# A minibinder on the helices and loops of a DUF4303 protein

The binder covers a patch of helices and adjoining loops on a DUF4303 domain-containing protein from Cyanobacteriota. This surface mixes aliphatic side chains and tyrosine rings with lysines, glutamates and asparagines. All structures and binding effects described here are computed, and none is measured.

Target sequence: MTNTNLLKWLNRDDTELVNTIKSEVGQHVSKIHAISVNFYGYAILPGTSYSVDNLVAAFNRETDITPENTTDTYYRYSVDEWENYEHGEFINTNKLINSINSQFQQLHIKEDSNNFLMDEFEIAHVTKLHNAILKALIELRYDGIFGSNDNFVIIWIPDSDDEIIYQSAKVLNSASVYETFMAEFG

Starting binder, 64 residues: VRFSDLSPEDLVDNAYDFLAAYGEIFERDPEEGREFLALLKEHMPEDEYEEFAAAYDEYLAGLR

Structure prediction before any mutation:
């Protein structure tokens, strides 16, 4: 197997993954709406800056913010401060991601196993998975799944300035929400 | 996302990002794509708009 085969594989169609994410996020949002007041914020946490692993969802409601912080945009938009983290909602998505990661590992040979920096193929692999998540969220946003255009939706990586954070904030949200988020985190 | 809610500068500066993000939706719902292009045409210099509109058409053709 050569890196030419890996590059070809990296250009594969990801419709199955996108549709599975849409299905499981949609089911999760339906569960939240059935059992509680609506959230104002919803996030997917894909892992670290270096990998997409098991997806985690987070959400926050106006009533989850402590009274002293209700006007503080940091507490409103920092996913790290949110109350609800849910790990078990993405069983089928995580099976697909695990399979995709295993295929990447079979095709990719890292020339220097002591180099901790990601090579171009690792970057492309993680980027493709980030983009599949983003595409699923864009379609759900367009379909109205997250409610008001002013409800905040994002892909979040703790302690990171990964491009996917800012790209998702830009394309998933109203101008008002995006500008407020960027004033805090940009 | 409602593109008319963005400032003209944000819309123009991020036009290619929005095409990449929403292109499949524009292919599926051409009225949304036409509205997006109309906003860009209003705020882009003519030569930049013509270049973007060509890229838009090529992107959507590649989806089909």
């Amino acid at each position: 197997m050569t890196n030419t085969n890996l590059l070809k594989w990296l250009n594969r169609d990801d419709t199955e993954l996108v549709n599975t994410i849409k299905s499981e996020v949609g089911q999760h949002v339906s569960k939240i709406h059935a059992i509680s007041v609506n959230f104002y914020g919803y996030a997917i946490l894909p892992g670290t800056s270096y990998s997409v692993d098991n997806l985690v969802a987070a959400f926050n409601r106006e009533t989850d913010i402590t009274p002293e912080n209700t006007t503080d945009t940091y507490y409103r938009y920092s996913v790290d401060e949110w109350e609800n983290y849910e790990h078990g909602e993405f069983i089928n998505t995580n099976k697909l991601i695990n399979s995709i990661n295993s295929q990447f590992q079979q095709l990719h040979i890292k020339e220097d196993s002591n180099n901790f920096l990601m090579d171009e193929f690792e970057i492309a692999h993680v980027t493709k998975l980030h983009n599949a998540i983003l595409k699923a969220l864009i379609e759900l946003r367009y379909d109205g799944i997250f409610g008001s255009n002013d409800n905040f939706v994002i892909i979040w990586i703790p302690d990171s300035d990964d491009e996917i954070i800012y790209q998702s904030a830009k394309v998933l949200n109203s101008a008002s929400v995006y500008e407020t988020f960027m004033a805090e985190f940009g | 996302v409602r593109f008319s809610d963005l400032s003209p500068e944000d819309l123009v500066d991020n036009a290619y990002d929005f095409l990449a993000a929403y292109g499949e939706i524009f292919e599926r719902d051409p009225e949304e794509g036409r509205e997006f292009l109309a906003l860009l045409k209003e705020h882009m210099p003519e030569d930049e708009y013509e270049e973007f509109a060509a890229a838009y058409d090529e992107y959507l053709a590649g989806l089909r």

Each step alters the running best and is compared with it. Residues of the target are always labelled as such; all others belong to the binder.

## The face of the first helix

Step 1 makes Ala21→Arg and Glu24→Ile in the binder's first helix, and the variant ranks worse. Ala21 rests against target Val171, while Glu24 forms a salt bridge with target Lys135. The variant cannot be placed reliably, so its contacts are unknown. Arginine may crowd a small space, and isoleucine cannot pair with a charge.

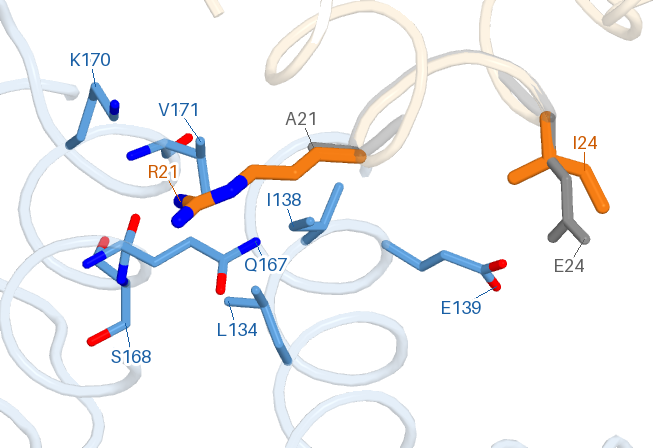
Ala21→Arg and Glu24→Ile are overlaid on the earlier pose near target Ile138, Glu139 and Val171, with old side chains gray, new ones orange and target residues blue. Only one of the repeated predictions is pictured each time, with dashes for its possible hydrogen bonds; the text follows the consensus of the predictions, so the two can differ.

In step 2, Asn14→Gln with Met44→Phe is predicted to be harmful. Asn14 hydrogen-bonds to target Lys170, whereas Met44 lies in a loop without lasting target contact. No dependable binding arrangement emerges afterwards. Glutamine's extra carbon could misplace the amide, although an effect of Phe44 on the fold is also possible.

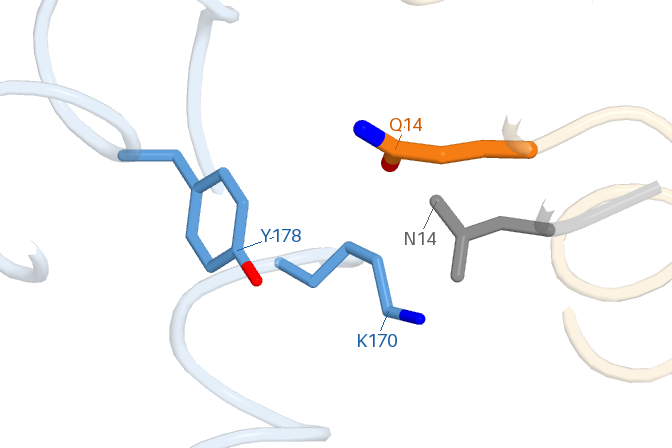
Asn14→Gln is shown beside target Lys170 and Tyr178.

Step 3 pairs Phe18→Leu with Arg28→Phe, and the modelled interface deteriorates. Phe18 lies against target Lys170 and Val171, while Arg28 only grazes target Glu139, Tyr142 and Asp143. The variant's position is uncertain. A broad ring can cover both a valine and the hydrocarbon stem of a lysine, which leucine may do less well.

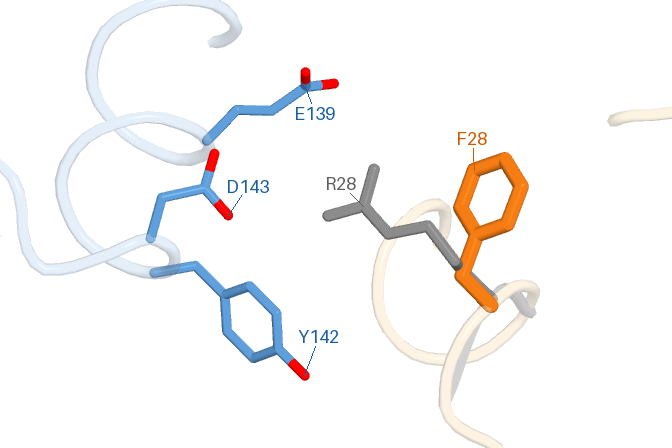
Arg28→Phe is overlaid on the earlier pose near target Glu139, Tyr142 and Asp143.

## The N-terminal loop and the edges of the patch

With Val1→Met and Asp10→Leu, step 4 ranks better and becomes the running best. Asp10, early in the first helix, holds a negative charge near target Glu179; Leu10 instead nestles against target Ala175 and Tyr178. In the terminal loop, Val1 touches target Val171, Leu172 and Asn173, of which Met1 keeps only the last. Trading repulsion for nonpolar contact at position 10 is a plausible explanation, though the two changes are not separated.

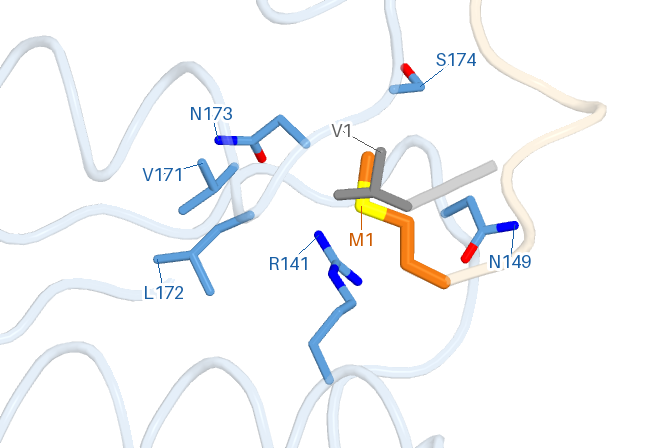
Val1→Met appears with target Asn149, Val171, Leu172 and Asn173.

Step 5 tries Arg2→Leu with Phe18→Leu and ranks far worse. Loop residue Arg2 only brushes target Asn149, Phe18 covers target Val171, and the variant finds no reliable placement. Leu18 has now appeared in two losing pairs, which suggests that the ring matters.

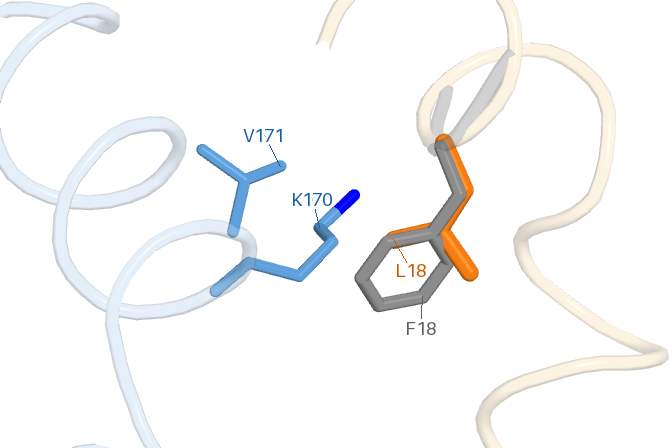
Phe18→Leu is superimposed on the earlier pose beside target Lys170 and Val171.

Leu6→Phe and Glu32→Leu, in step 6, are together predicted to be helpful, and both carry forward. Loop position 6 shifts its contact from target Ala175 to target Val171 and Asn173. In the second helix, Leu32 meets target Tyr142 as glutamate does, but offers that ring a more hydrophobic partner. Met1 also reaches target Tyr142, while Asp5 gains contact with target Asn149 and a backbone-to-backbone hydrogen bond with target Ala175. Some of the benefit may therefore come from the whole loop resettling.

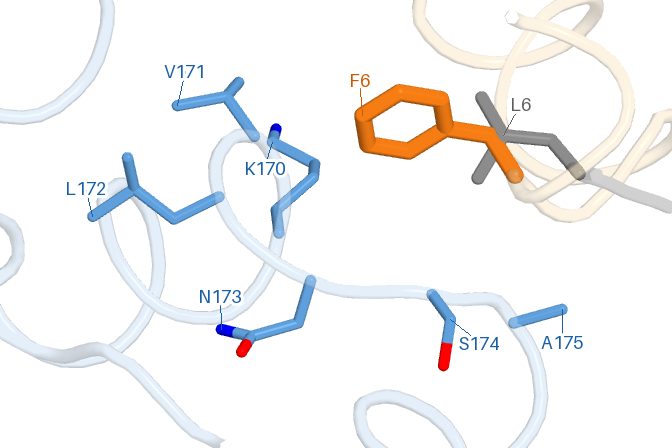
Leu6→Phe is shown among target Val171, Asn173 and Ala175.

## The surface from target Tyr142 to Tyr178

Step 7 introduces Leu10→Asp and Asp29→Ala, and the modelled interface deteriorates sharply. In the running best, Leu10 contacts target Lys170 and Tyr178, and Asp29, in the loop after the first helix, hydrogen-bonds to target Tyr142. The new contacts cannot be assigned. Still, the pair returns an acid to the neighbourhood of target Glu179 and removes a hydrogen-bond acceptor, and either could be costly.

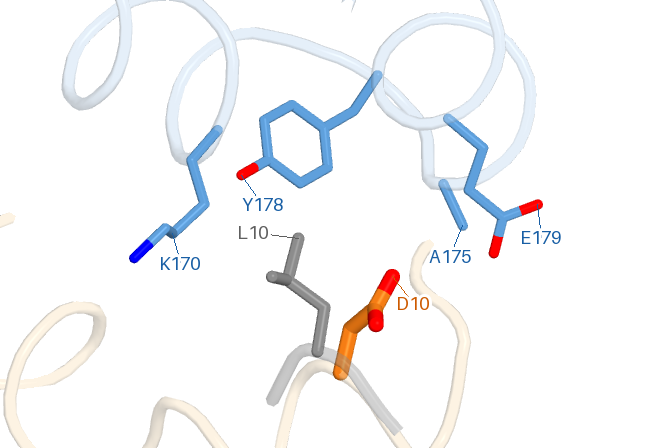
Leu10→Asp appears beside target Lys170, Ala175, Tyr178 and Glu179.

Step 8, Tyr22→Asn with Ile25→Val, is predicted to be very harmful. Along the first helix, Tyr22 leans on target Ile138 and hydrogen-bonds to the backbone of target Val171, while Ile25 meets target Glu139 and Tyr142. The variant has no trustworthy orientation. Asparagine can form hydrogen bonds but probably lacks tyrosine's reach, and valine offers less surface than isoleucine.

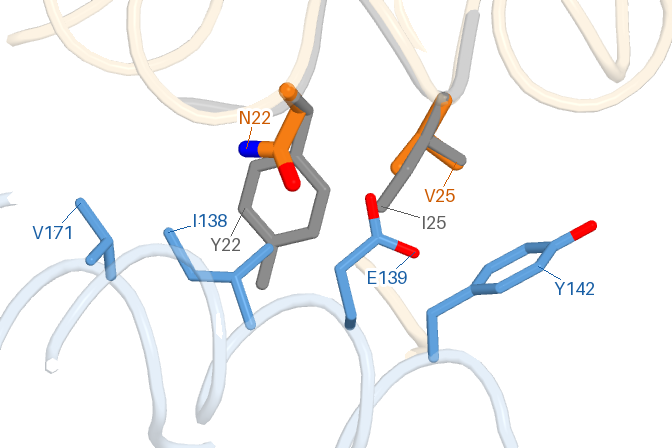
Tyr22→Asn and Ile25→Val are overlaid on the earlier pose with target Ile138, Tyr142 and Val171.

Phe18→Val and Asp29→Ser rank far worse in step 9. They replace the ring over target Lys170 and Val171 and the hydrogen-bond partner of target Tyr142, leaving the binding geometry unresolved. Each keeps its broad character, nonpolar or polar, but may be too short to span the same gap.

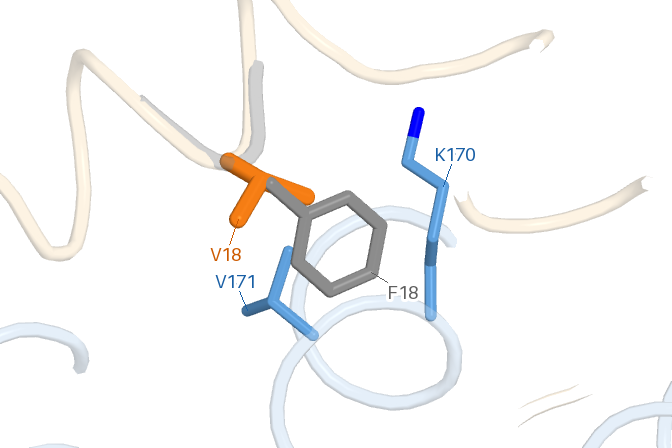
Phe18→Val is laid over the earlier pose next to target Lys170 and Val171.

Step 10 combines Ala21→Thr and Glu24→Ala, and the modelled interface deteriorates greatly. The original residues touch target Val171 and pair with target Lys135, respectively; where their replacements sit is unclear. Alanine removes a like charge near target Glu139, but any relief seems outweighed by the lost salt bridge, the bulkier residue at 21, or both.

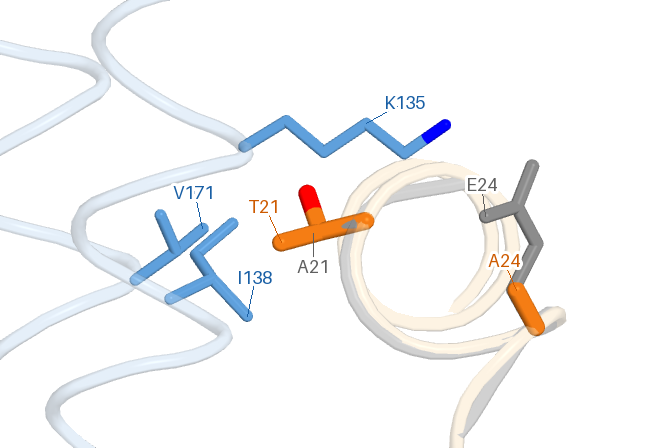
Ala21→Thr and Glu24→Ala are superimposed on the earlier pose near target Lys135, Ile138 and Val171.

In step 11, Ser7→Thr plus Ile25→Ala is predicted to be strongly harmful. Loop residue Ser7 merely skims target Ala175 and Glu179, whereas Ile25 presses against target Glu139 and Tyr142. No convincing complex results. Losing most of the isoleucine side chain is the likelier cause, though Thr7 cannot be cleared.

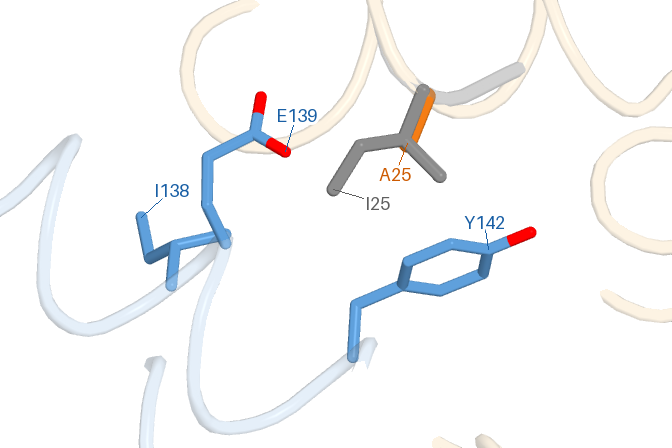
Ile25→Ala is overlaid on the earlier pose beside target Ile138, Glu139 and Tyr142.

## Position 6 and the aromatic side chains

Step 12 makes Phe6→Leu and Phe18→Ala, and it ranks far worse. Both rings touch target Val171, with Phe6 also on target Asn173 and Phe18 on target Lys170. Without them, the binder cannot be positioned with confidence. Since the starting design accommodates Leu6, suspicion falls mainly on the space Ala18 would leave empty.

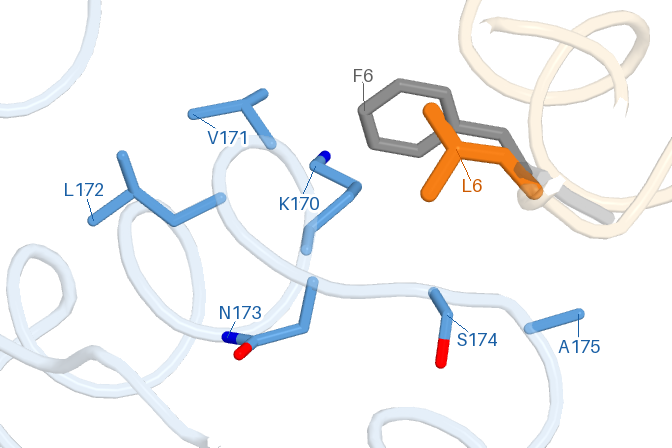
Phe6→Leu is laid over the earlier pose near target Val171, Asn173 and Ala175.

With Phe6→Thr and Tyr22→Met in step 13, the modelled interface deteriorates severely. The pair removes one ring from target Val171 and Asn173 and another from target Ile138, and the resulting placement is unreliable. Methionine is hydrophobic but has no hydroxyl to offer the backbone of target Val171. This step alone cannot apportion the loss.

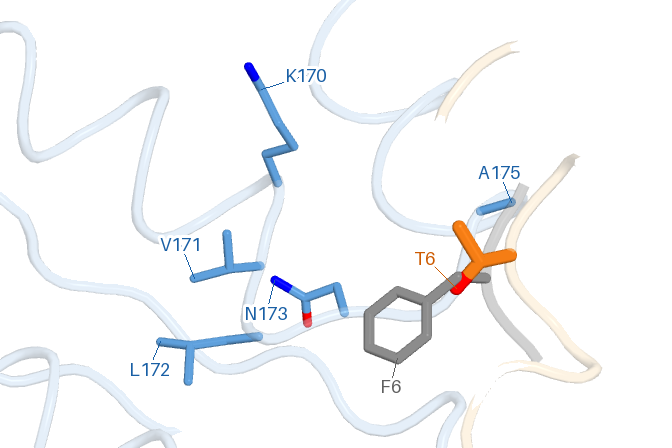
Phe6→Thr is shown with target Val171, Asn173 and Ala175.

With Phe6→Thr and Leu32→Tyr in step 14, the modelled interface improves, giving a new running best. Thr6 makes only glancing contact with target Asn173 and Ala175, while Tyr32 keeps leucine's partner, target Tyr142. Met1 moves from target Tyr142 to target Asn149, and Leu10 gains target Ala175. Contact between the two tyrosines may help, as may the loop's adjustment. Position 6 evidently can do without a ring here, which points to Met22 as the main problem in step 13.

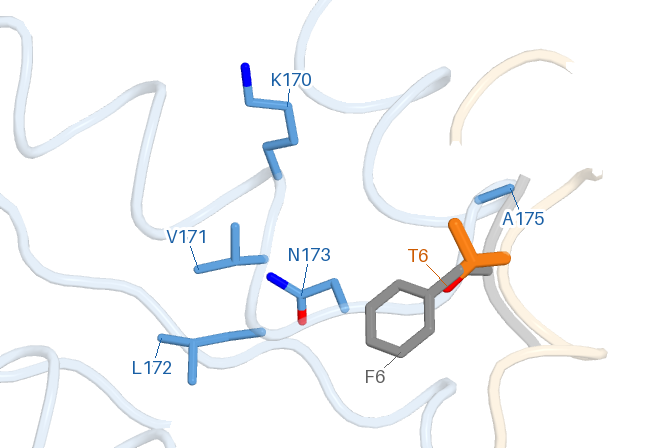
Phe6→Thr appears against the target stretch that includes Lys170, Asn173 and Ala175.

## The middle and end of the first helix

Step 15 tests Glu24→Gln with Ile25→Val and ranks worse. Gln24 loses the salt bridge and scarcely reaches target Lys135 or Glu139. Val25 keeps target Tyr142 but loses target Glu139, and Arg28 now lies near the like charge of target Lys22. Both changes look conservative, yet a missing charge and a missing carbon each appear to cost a contact.

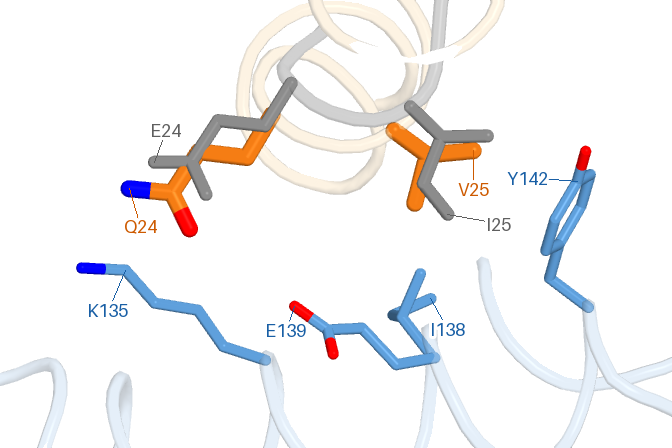
Glu24→Gln and Ile25→Val are shown with target Lys135, Glu139 and Tyr142.

Ala21→Thr with Glu35→Gln, in step 16, is predicted to be harmful. Thr21 touches target Val171 just as alanine does, and position 35, in the second helix, has no consistent target contact in either form. The contacts do not explain this result, although threonine generally suits helices less well than alanine.

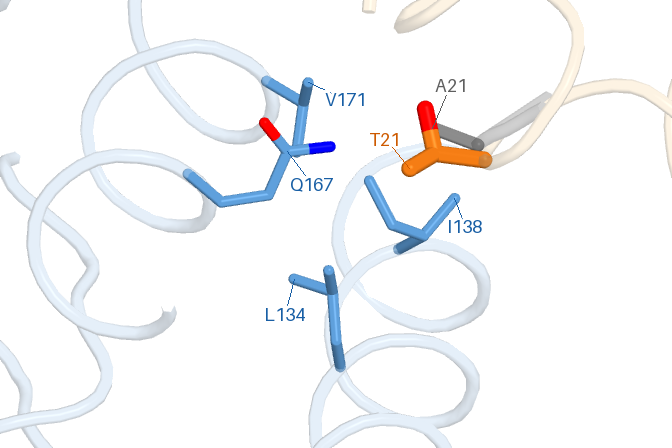
Ala21→Thr sits among target Leu134, Ile138, Gln167 and Val171.

Step 17 brings Phe18→Ile and Tyr32→Leu, and the variant ranks far worse. Ile18 fails to maintain the ring's contacts with target Lys170 and Val171, while Leu32 still meets target Tyr142. Elsewhere, Asn14 loses its hydrogen bond to target Lys170, Glu24 its packing against target Lys135, and Leu10 its contact with target Tyr178. New contacts, Thr6 with target Ala175 and Leu10 with target Glu179, do not compensate. Such widespread effects suggest that Phe18 helps seat the whole helix.

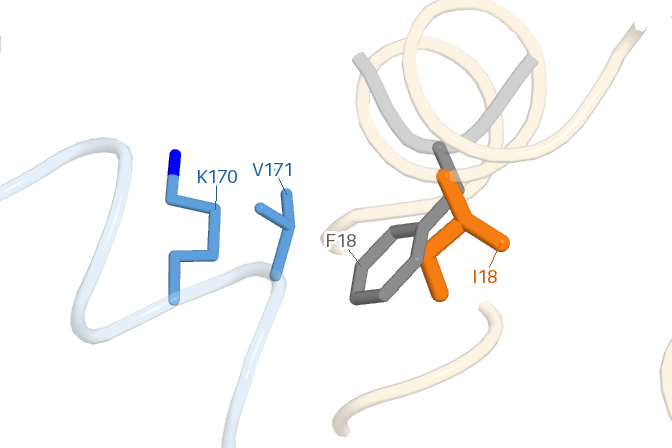
Phe18→Ile is shown beside target Lys170 and Val171.

In step 18, Phe18→Ala with Ala21→Val is predicted to be very harmful. Both positions leave target Val171 as the binder adopts a different pose. Ala18 just brushes target Leu7, and Val21 lies against target Leu7, Leu10 and Asn11. Extra bulk at 21 apparently cannot stand in for the ring one turn away.

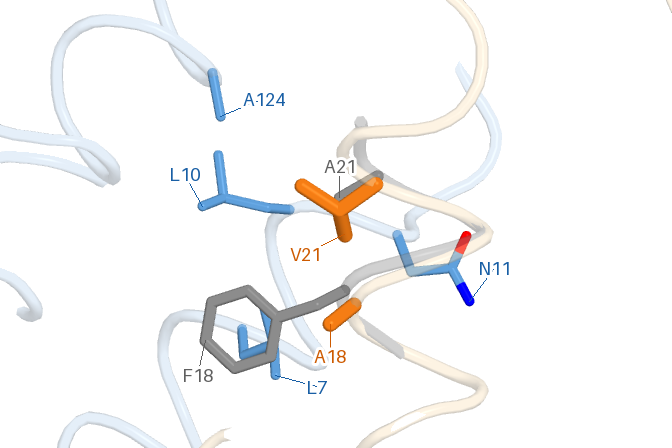
Phe18→Ala and Ala21→Val appear near target Leu7, Leu10 and Asn11, with the earlier binder overlaid on the variant's pose.

## The whole interface

The overall best is the design from step 14, which ranks far better than the start and has a confidently predicted interface. It carries Val1→Met, Leu6→Thr, Asp10→Leu and Glu32→Tyr.

Final binder: MRFSDTSPELLVDNAYDFLAAYGEIFERDPEYGREFLALLKEHMPEDEYEEFAAAYDEYLAGLR

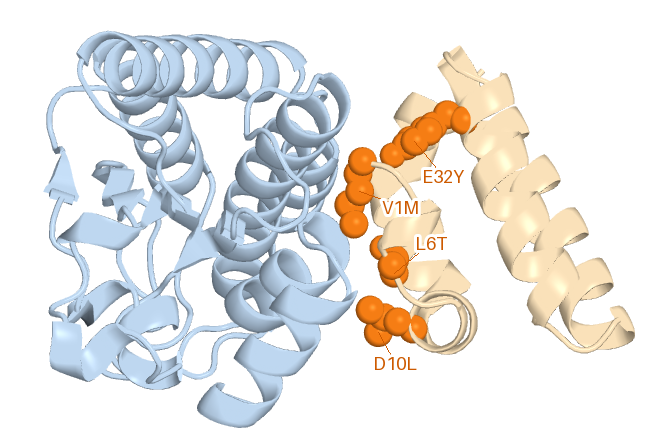
The final complex shows the target in pale blue and the binder in pale orange, with side chains that differ from the start as orange spheres.

Because the changes come in pairs, preferences at single positions remain inferences. The predictions favor a first helix that surrounds target Val171 with an aromatic ring at 18, a small alanine at 21 and a tyrosine at 22 that reaches the target backbone. On one side, they favor nonpolar Leu10 against target Ala175 and Tyr178, with Asn14 hydrogen-bonding to target Lys170. Asp17 forms a salt bridge with that lysine but is never varied. On the other side, they favor an acid at 24 for target Lys135, and Ile25, Asp29 and Tyr32 around target Tyr142. Arg28 adds a salt bridge to target Glu139 in the final model.

The N-terminal loop appears more accommodating. The changes to avoid, on these predictions, are an acid at 10, an aliphatic residue at 18, added bulk at 21, a neutral residue at 24, and smaller side chains at 22, 25 or 29.